Researcher: The target is a DNA binding protein from unclassified Caudoviricetes.

Target sequence: MNTITFMTRHKSYKDMQEHLSERHKQILEILENKEMTTREIAQELYKKHYTNTADVNNARPRITELESLGFVTTEKTKKCSITNKEVAVYRLTTEIEKMILENENHIPSY

Starting binder: SRKFRENIDVLLRALKKRFGLLDKTLRKQRKKLLAMGPEKFESILNNPDEFRDLVKKMVAADKADRAAQ

Predicted starting complex, target first:
């Protein structure tokens, strides 16, 4: 379900949050007052016994979906200590950011 | 207050990220939002129609600033 279809079915972030999967909700819980990379989130899922392994693929598809829906965002990268590559650092969206997204259809685009 | 200034900066960062507003536009808008005062700003945040109008005005100001450079 893409963002446009999800938004037309669910008029608010509270309503959308009720329809998120268990894995989505676990990731949102992990990110409370924190910012983390995909690998760090996968590791935390494993530490909390939500997953059987710390494989990044336990988290990556769900993080992509959460970003598309506007529940998480990234502003910076950091170097992954394992791969030495720059990777996105995710955080929860703020209430003001959600207000912008909910009103996006009424704001002129460029 | 600190919360007032922080919410302004959160708003402006989010608008820059979403709409790519010029730093010049953001500096002008920051001054306007600060001058508005915390009570009026909070009122706008709590009223969806007023919030949408505020954002529309900022995007329009950015378009004007881009046309002038």
């Amino acid at each position: 379900m893409n963002t446009i279809t999800f938004m037309t079915r669910h008029k608010s972030y509270k309503d959308m949050q009720e329809h998120l999967s268990e894995r989505h909700k676990q990731i949102l819980e992990i990110l409370e007052n924190k910012e983390m990379t995909t690998r760090e989130i996968a590791q935390e899922l494993y530490k909390k016994h939500y997953t059987n392994t710390a494989d990044v693929n336990n988290a990556r598809p769900r993080i992509t979906e959460l970003e598309s829906l506007g529940f998480v965002t990234t502003e910076k990268t950091k170097k992954c200590s394992i791969t030495n590559k720059e990777v996105a650092v995710y955080r929860l969206t703020t209430e003001i950011e959600k207000m912008i997204l909910e009103n996006e259809n009424h704001i002129p685009s460029y | 207050s600190r919360k007032f200034r922080e919410n302004i900066d959160v708003l402006l960062r989010a608008l820059k990220k979403r709409f790519g507003l010029l730093d010049k536009t953001l500096r002008k808008q920051r001054k306007k939002l600060l001058a508005m005062g915390p009570e009026k700003f909070e009122s706008i945040l709590n009223n969806p129609d007023e919030f949408r109008d505020l954002v529309k005005k900022m995007v329009a100001a950015d378009k004007a600033d881009r046309a002038a450079q």

All structures and binding outcomes here are computed, not measured.

The first trial makes binder edits V10Y, R18I, F51M and R66W. What do the original residues touch?

Modeller: In helix 1, V10 rests on target T94 and I96, and R18 forms a salt bridge with E104. In helix 4, F51 lies against target M99 and I100, while R66 grazes Y110. The variant is predicted to bind more weakly. It has no reliable pose, and no single edit can be blamed.

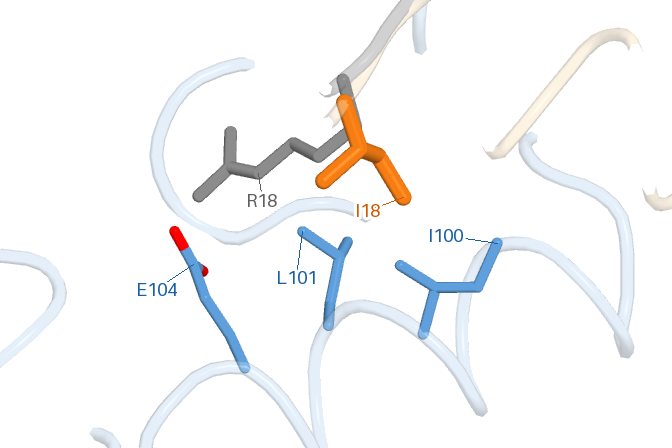
R18I overlaid on the parent's pose near target I100, L101 and E104, with the old side chain gray, the new orange and target residues blue. Each close-up shows one of several predicted models, with close polar atoms joined by dashes; the text follows the consensus of the predictions, so the two can differ.

Researcher: What about P48S, where the helix 4 proline brushes target N103?

Modeller: It is predicted to be neutral, so the parent stays. Serine meets N103 just as lightly, suggesting this position contributes little.

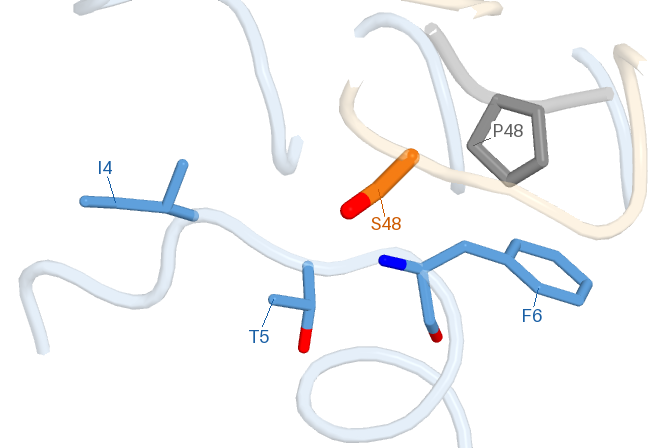
P48S with target I4, T5 and F6.

Researcher: And F51A alone, replacing the ring against target M99 and I100?

Modeller: That is expected to hurt. The binder's placement becomes uncertain, and a methyl group probably cannot cover those two hydrophobic side chains.

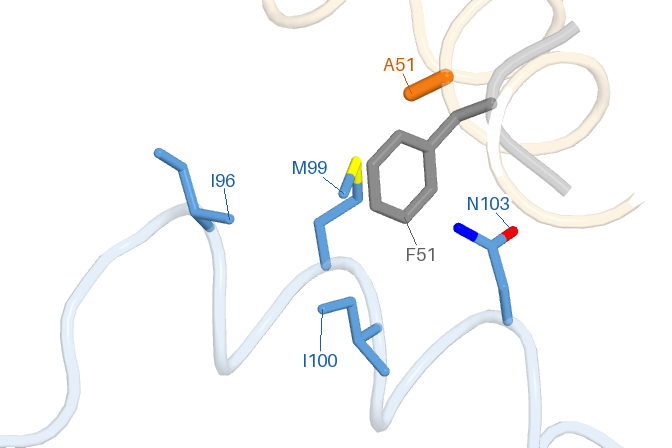
F51A with target I96, M99, I100 and N103.

Researcher: In helix 4, K56 hydrogen-bonds to the target's H106 backbone and touches P108, while K63 leans on Y110. How does K56F with K63L fare?

Modeller: The pair underperforms in silico, with no dependable pose. Phenylalanine cannot make that hydrogen bond, and both edits remove charge, but their effects cannot be separated.

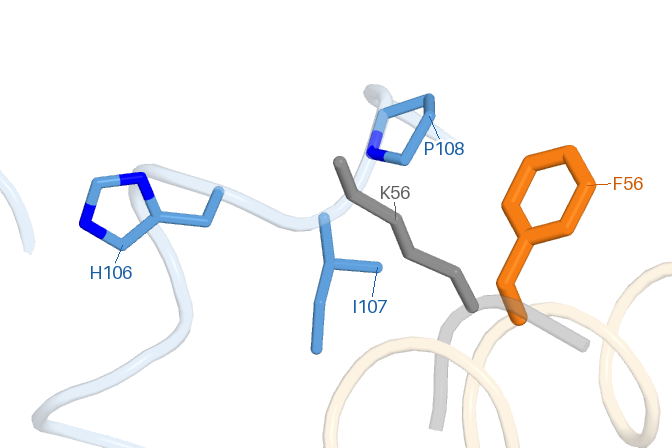
K56F with target H106, I107 and P108.

Researcher: R52, also in helix 4, hydrogen-bonds to target N103 and contacts H106. What does R52L do?

Modeller: It is predicted to bind more tightly and becomes the parent. Leucine nestles against target N103, H106 and I107, although binder K56 loses its packing with P108. This patch seems to suit compact nonpolar packing better than a long, charged side chain.

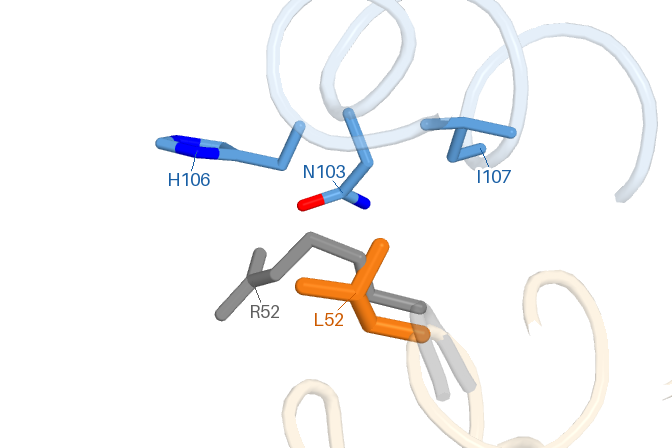
R52L with target N103, H106 and I107.

Researcher: What happens with F51L, at the contact with target M99 and I100?

Modeller: It is inferior by the score. Leucine keeps M99 but loses I100, and a new salt bridge from binder R13 to target E75 does not compensate. Hydrophobicity alone seems insufficient without the ring's reach.

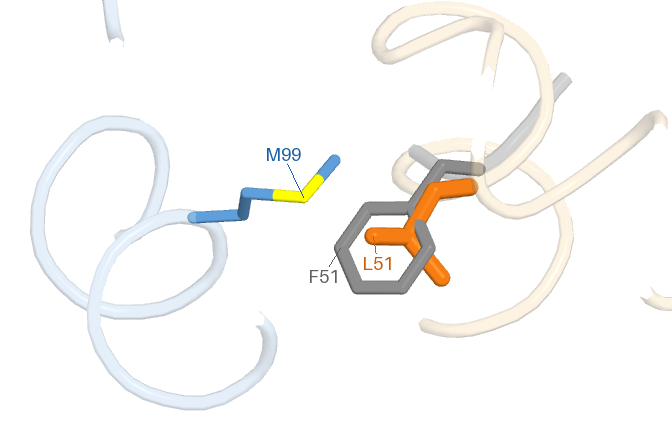
F51L with target M99, the parent overlaid on the new pose.

Researcher: In helix 1, F19 sits against target I107. How about F19V?

Modeller: The edit is predicted to be neutral and is not kept. Valine only skims target I100, I107 and Y110. Binder A14 gains packing with E97, while R18 loses its salt bridge, L52 its I107 contact and V59 its backbone hydrogen bond to Y110. These shifts do not readily explain the unchanged outcome.

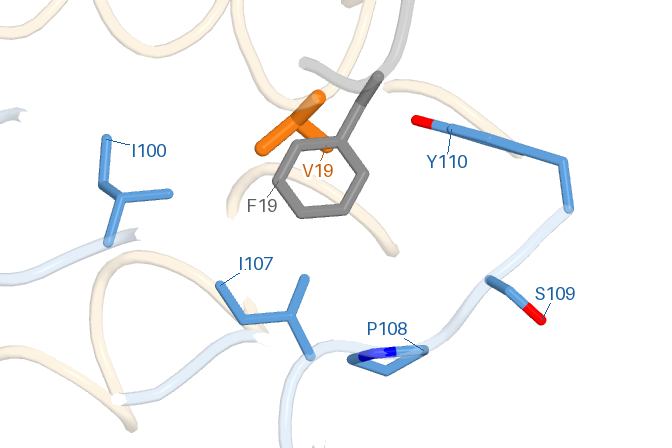
F19V with target I100, I107, P108 and Y110.

Researcher: What of V10P, L15V, F51W and K56E together? V10 touches target T94 and I96, L15 in helix 1 meets I100, F51 covers M99 and I100, and K56 now just brushes H106 and P108.

Modeller: This variant is predicted to bind far more weakly and cannot be placed confidently. Proline may disrupt helix 1 and tryptophan may crowd its site, though neither effect is isolated.

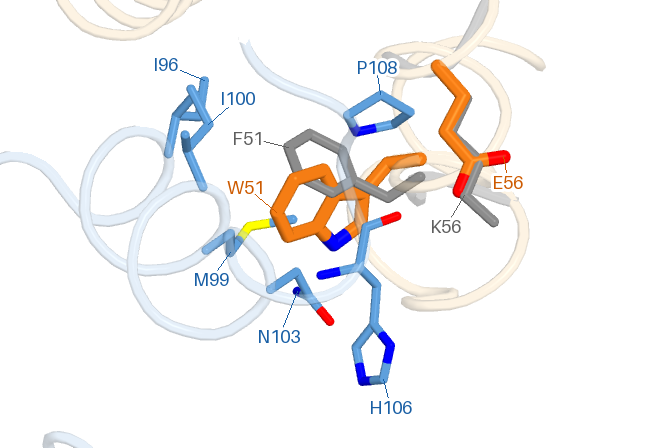
F51W and K56E overlaid on the parent's pose near target M99, I100, H106 and P108.

Researcher: D62 in helix 4 lies against target Y110 and hydrogen-bonds to it. Does D62N matter?

Modeller: It is level with the parent by the score and is not carried forward. Asparagine makes no lasting target contact, so the aspartate's interaction appears dispensable.

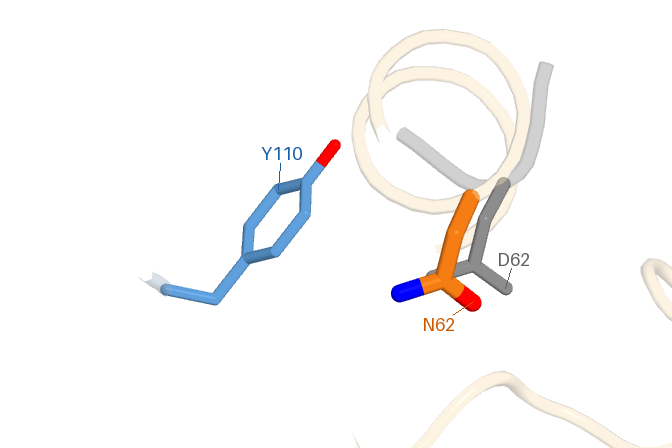
D62N with target Y110.

Researcher: K17 in helix 1 hydrogen-bonds to target T73, and V55 in helix 4 touches I107. What comes of K17R with V55M?

Modeller: The pair outperforms the parent in silico and replaces it. Arginine keeps T73, hydrogen-bonds to the T74 backbone and forms salt bridges with E75 and E97, despite the target's positive R91 nearby. Methionine spans target I100, N103 and I107. Binder F19 gains contact with E104, while V59 and K63 lose backbone hydrogen bonds to Y110. Arginine's broad charged tip, methionine's reach or both could be responsible.

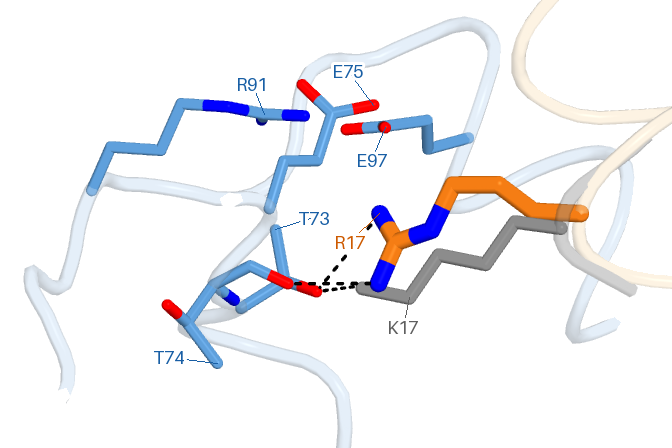
K17R with target T73, T74, E75, R91 and E97.

Researcher: How about N7S, L21E, F51L and M55L? N7 in helix 1 touches target I96, loop residue L21 grazes Y110, F51 covers M99 and I100, and M55 has the contacts just described.

Modeller: Together they are predicted to be strongly deleterious, and no trustworthy pose emerges. F51L underperforms alone in an earlier parent, so it plausibly contributes.

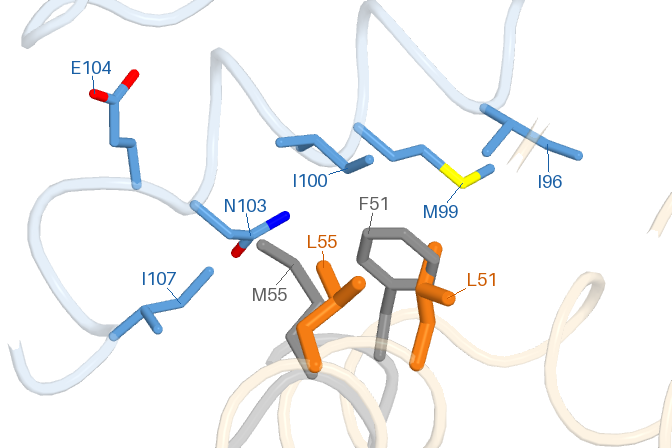
M55L and F51L with target M99, I100, N103 and I107.

Researcher: And V10I, where valine rests on target T94 and I96?

Modeller: It is expected to help and joins the parent. Isoleucine touches the same two residues, so the contacts alone do not explain the gain. Its extra carbon may fill the space more snugly.

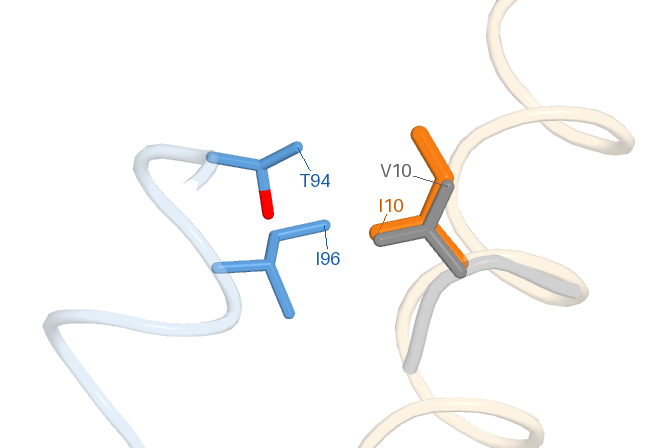
V10I with target T94 and I96.

Researcher: R17 engages target T73, T74, E75 and E97, and F19 lies against E104 and I107. What do R17Q and F19L do?

Modeller: They underperform by a wide margin in silico. Glutamine only grazes arginine's partners and leucine hardly reaches E104, though binder A14 gains contact with E97. Losing the charged network is a likely cause, but F19L may share the blame.

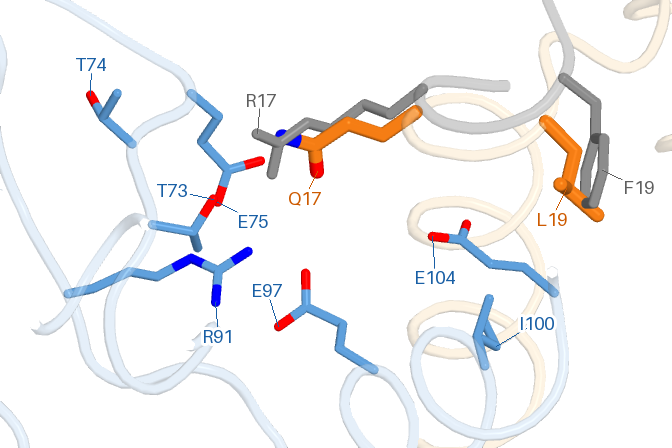
R17Q and F19L with target T73, T74, E75, E97 and E104.

Researcher: Binder R18 now lies along target I100 and L101 and pairs with E104. What about R18N?

Modeller: Weaker binding is predicted. The short, neutral asparagine retains only I100, and binder R17 loses its packing against E75. Reach may matter alongside charge, since the F19V variant loses the E104 salt bridge without a predicted penalty.

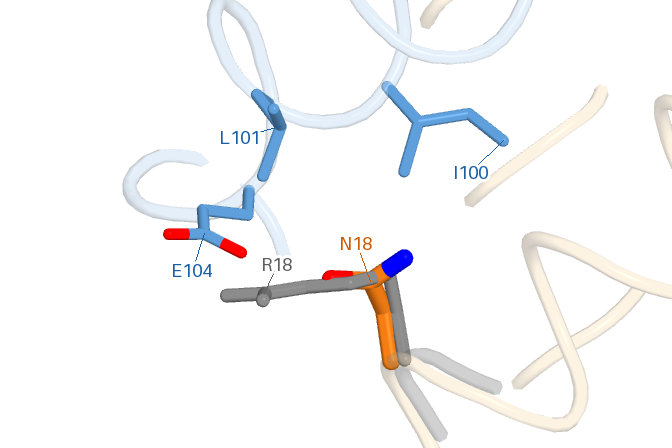
R18N with target I100, L101 and E104.

Researcher: A14 in helix 1 lightly touches target E97 and I100, and F51 covers M99 and I100. How does A14F with F51I fare?

Modeller: It is far inferior by the score, with no settled pose. A bulky ring at position 14 may clash, and isoleucine may lack the reach of F51, but the trial cannot distinguish these.

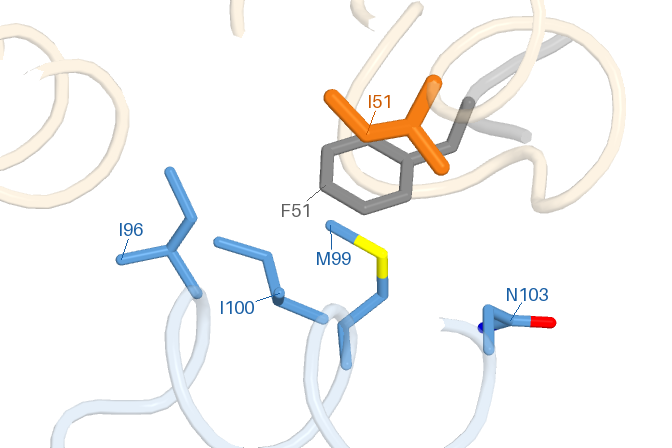
F51I with target I96, M99, I100 and N103.

Researcher: What about L11F, R18K, P38A and K63H? L11 in helix 1 touches target I96 and I100, and R18 meets I100, L101 and E104. P38 in helix 3 has no stable contact, while K63 hydrogen-bonds to the target's P108 backbone and leans on Y110.

Modeller: The combination is predicted to be beneficial and is kept. Phenylalanine retains I96 and I100, perhaps covering them more fully. Lysine packs against E104 and preserves the salt bridge, histidine keeps only Y110, and alanine has no stable contact either. No edit can take individual credit.

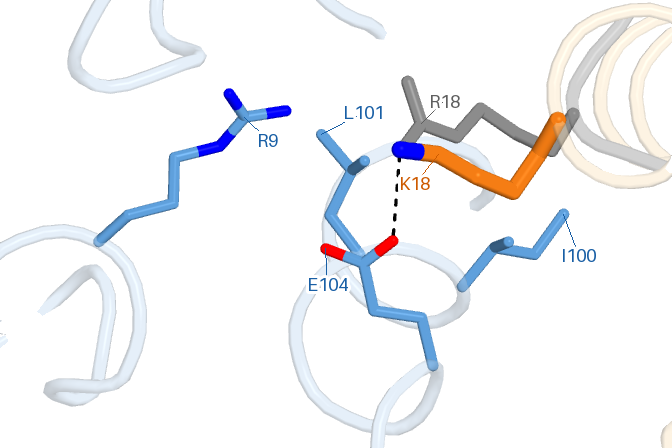
R18K with target R9, I100, L101 and E104.

Researcher: Which design is best overall?

Modeller: That last variant, carrying V10I, L11F, K17R, R18K, P38A, R52L, V55M and K63H. It is predicted to bind far more tightly than the start, with a confidently modelled interface.

Final binder: SRKFRENIDIFLRALKRKFGLLDKTLRKQRKKLLAMGAEKFESILNNPDEFLDLMKKMVAADHADRAAQ

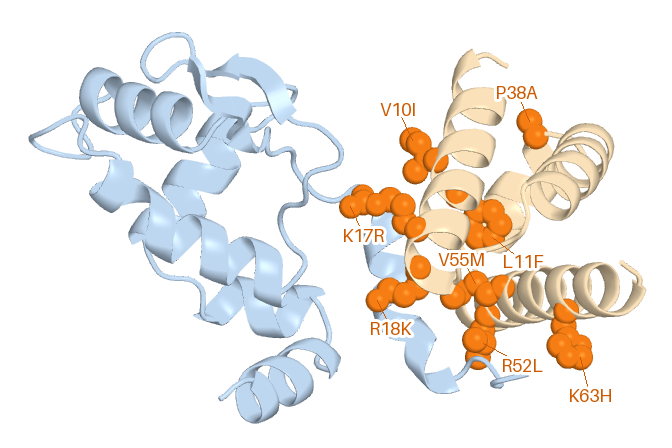
The final complex, with the target pale blue, the binder pale orange and side chains that differ from the start as orange spheres.

Researcher: What does this target want from a binder?

Modeller: The predictions favor hydrophobic coverage of target I96, M99, I100 and I107. Binder helix 1 supplies I10, F11, L15 and F19, and helix 4 supplies F51, M55 and V59, with L52 against target N103 and H106. Single edits support isoleucine at 10, phenylalanine at 51 and leucine at 52.

Alongside that surface, they favor long, positive side chains: arginine at 17 for target E75 and E97, and lysine or arginine at 18 for E104. Binder positions 48 and 62 appear more tolerant.

They argue against shrinking F51 or putting a short, neutral residue at 18. Less certainly, because the edits come in groups, they disfavor proline at 10, bulk at 14 and loss of charge at 17.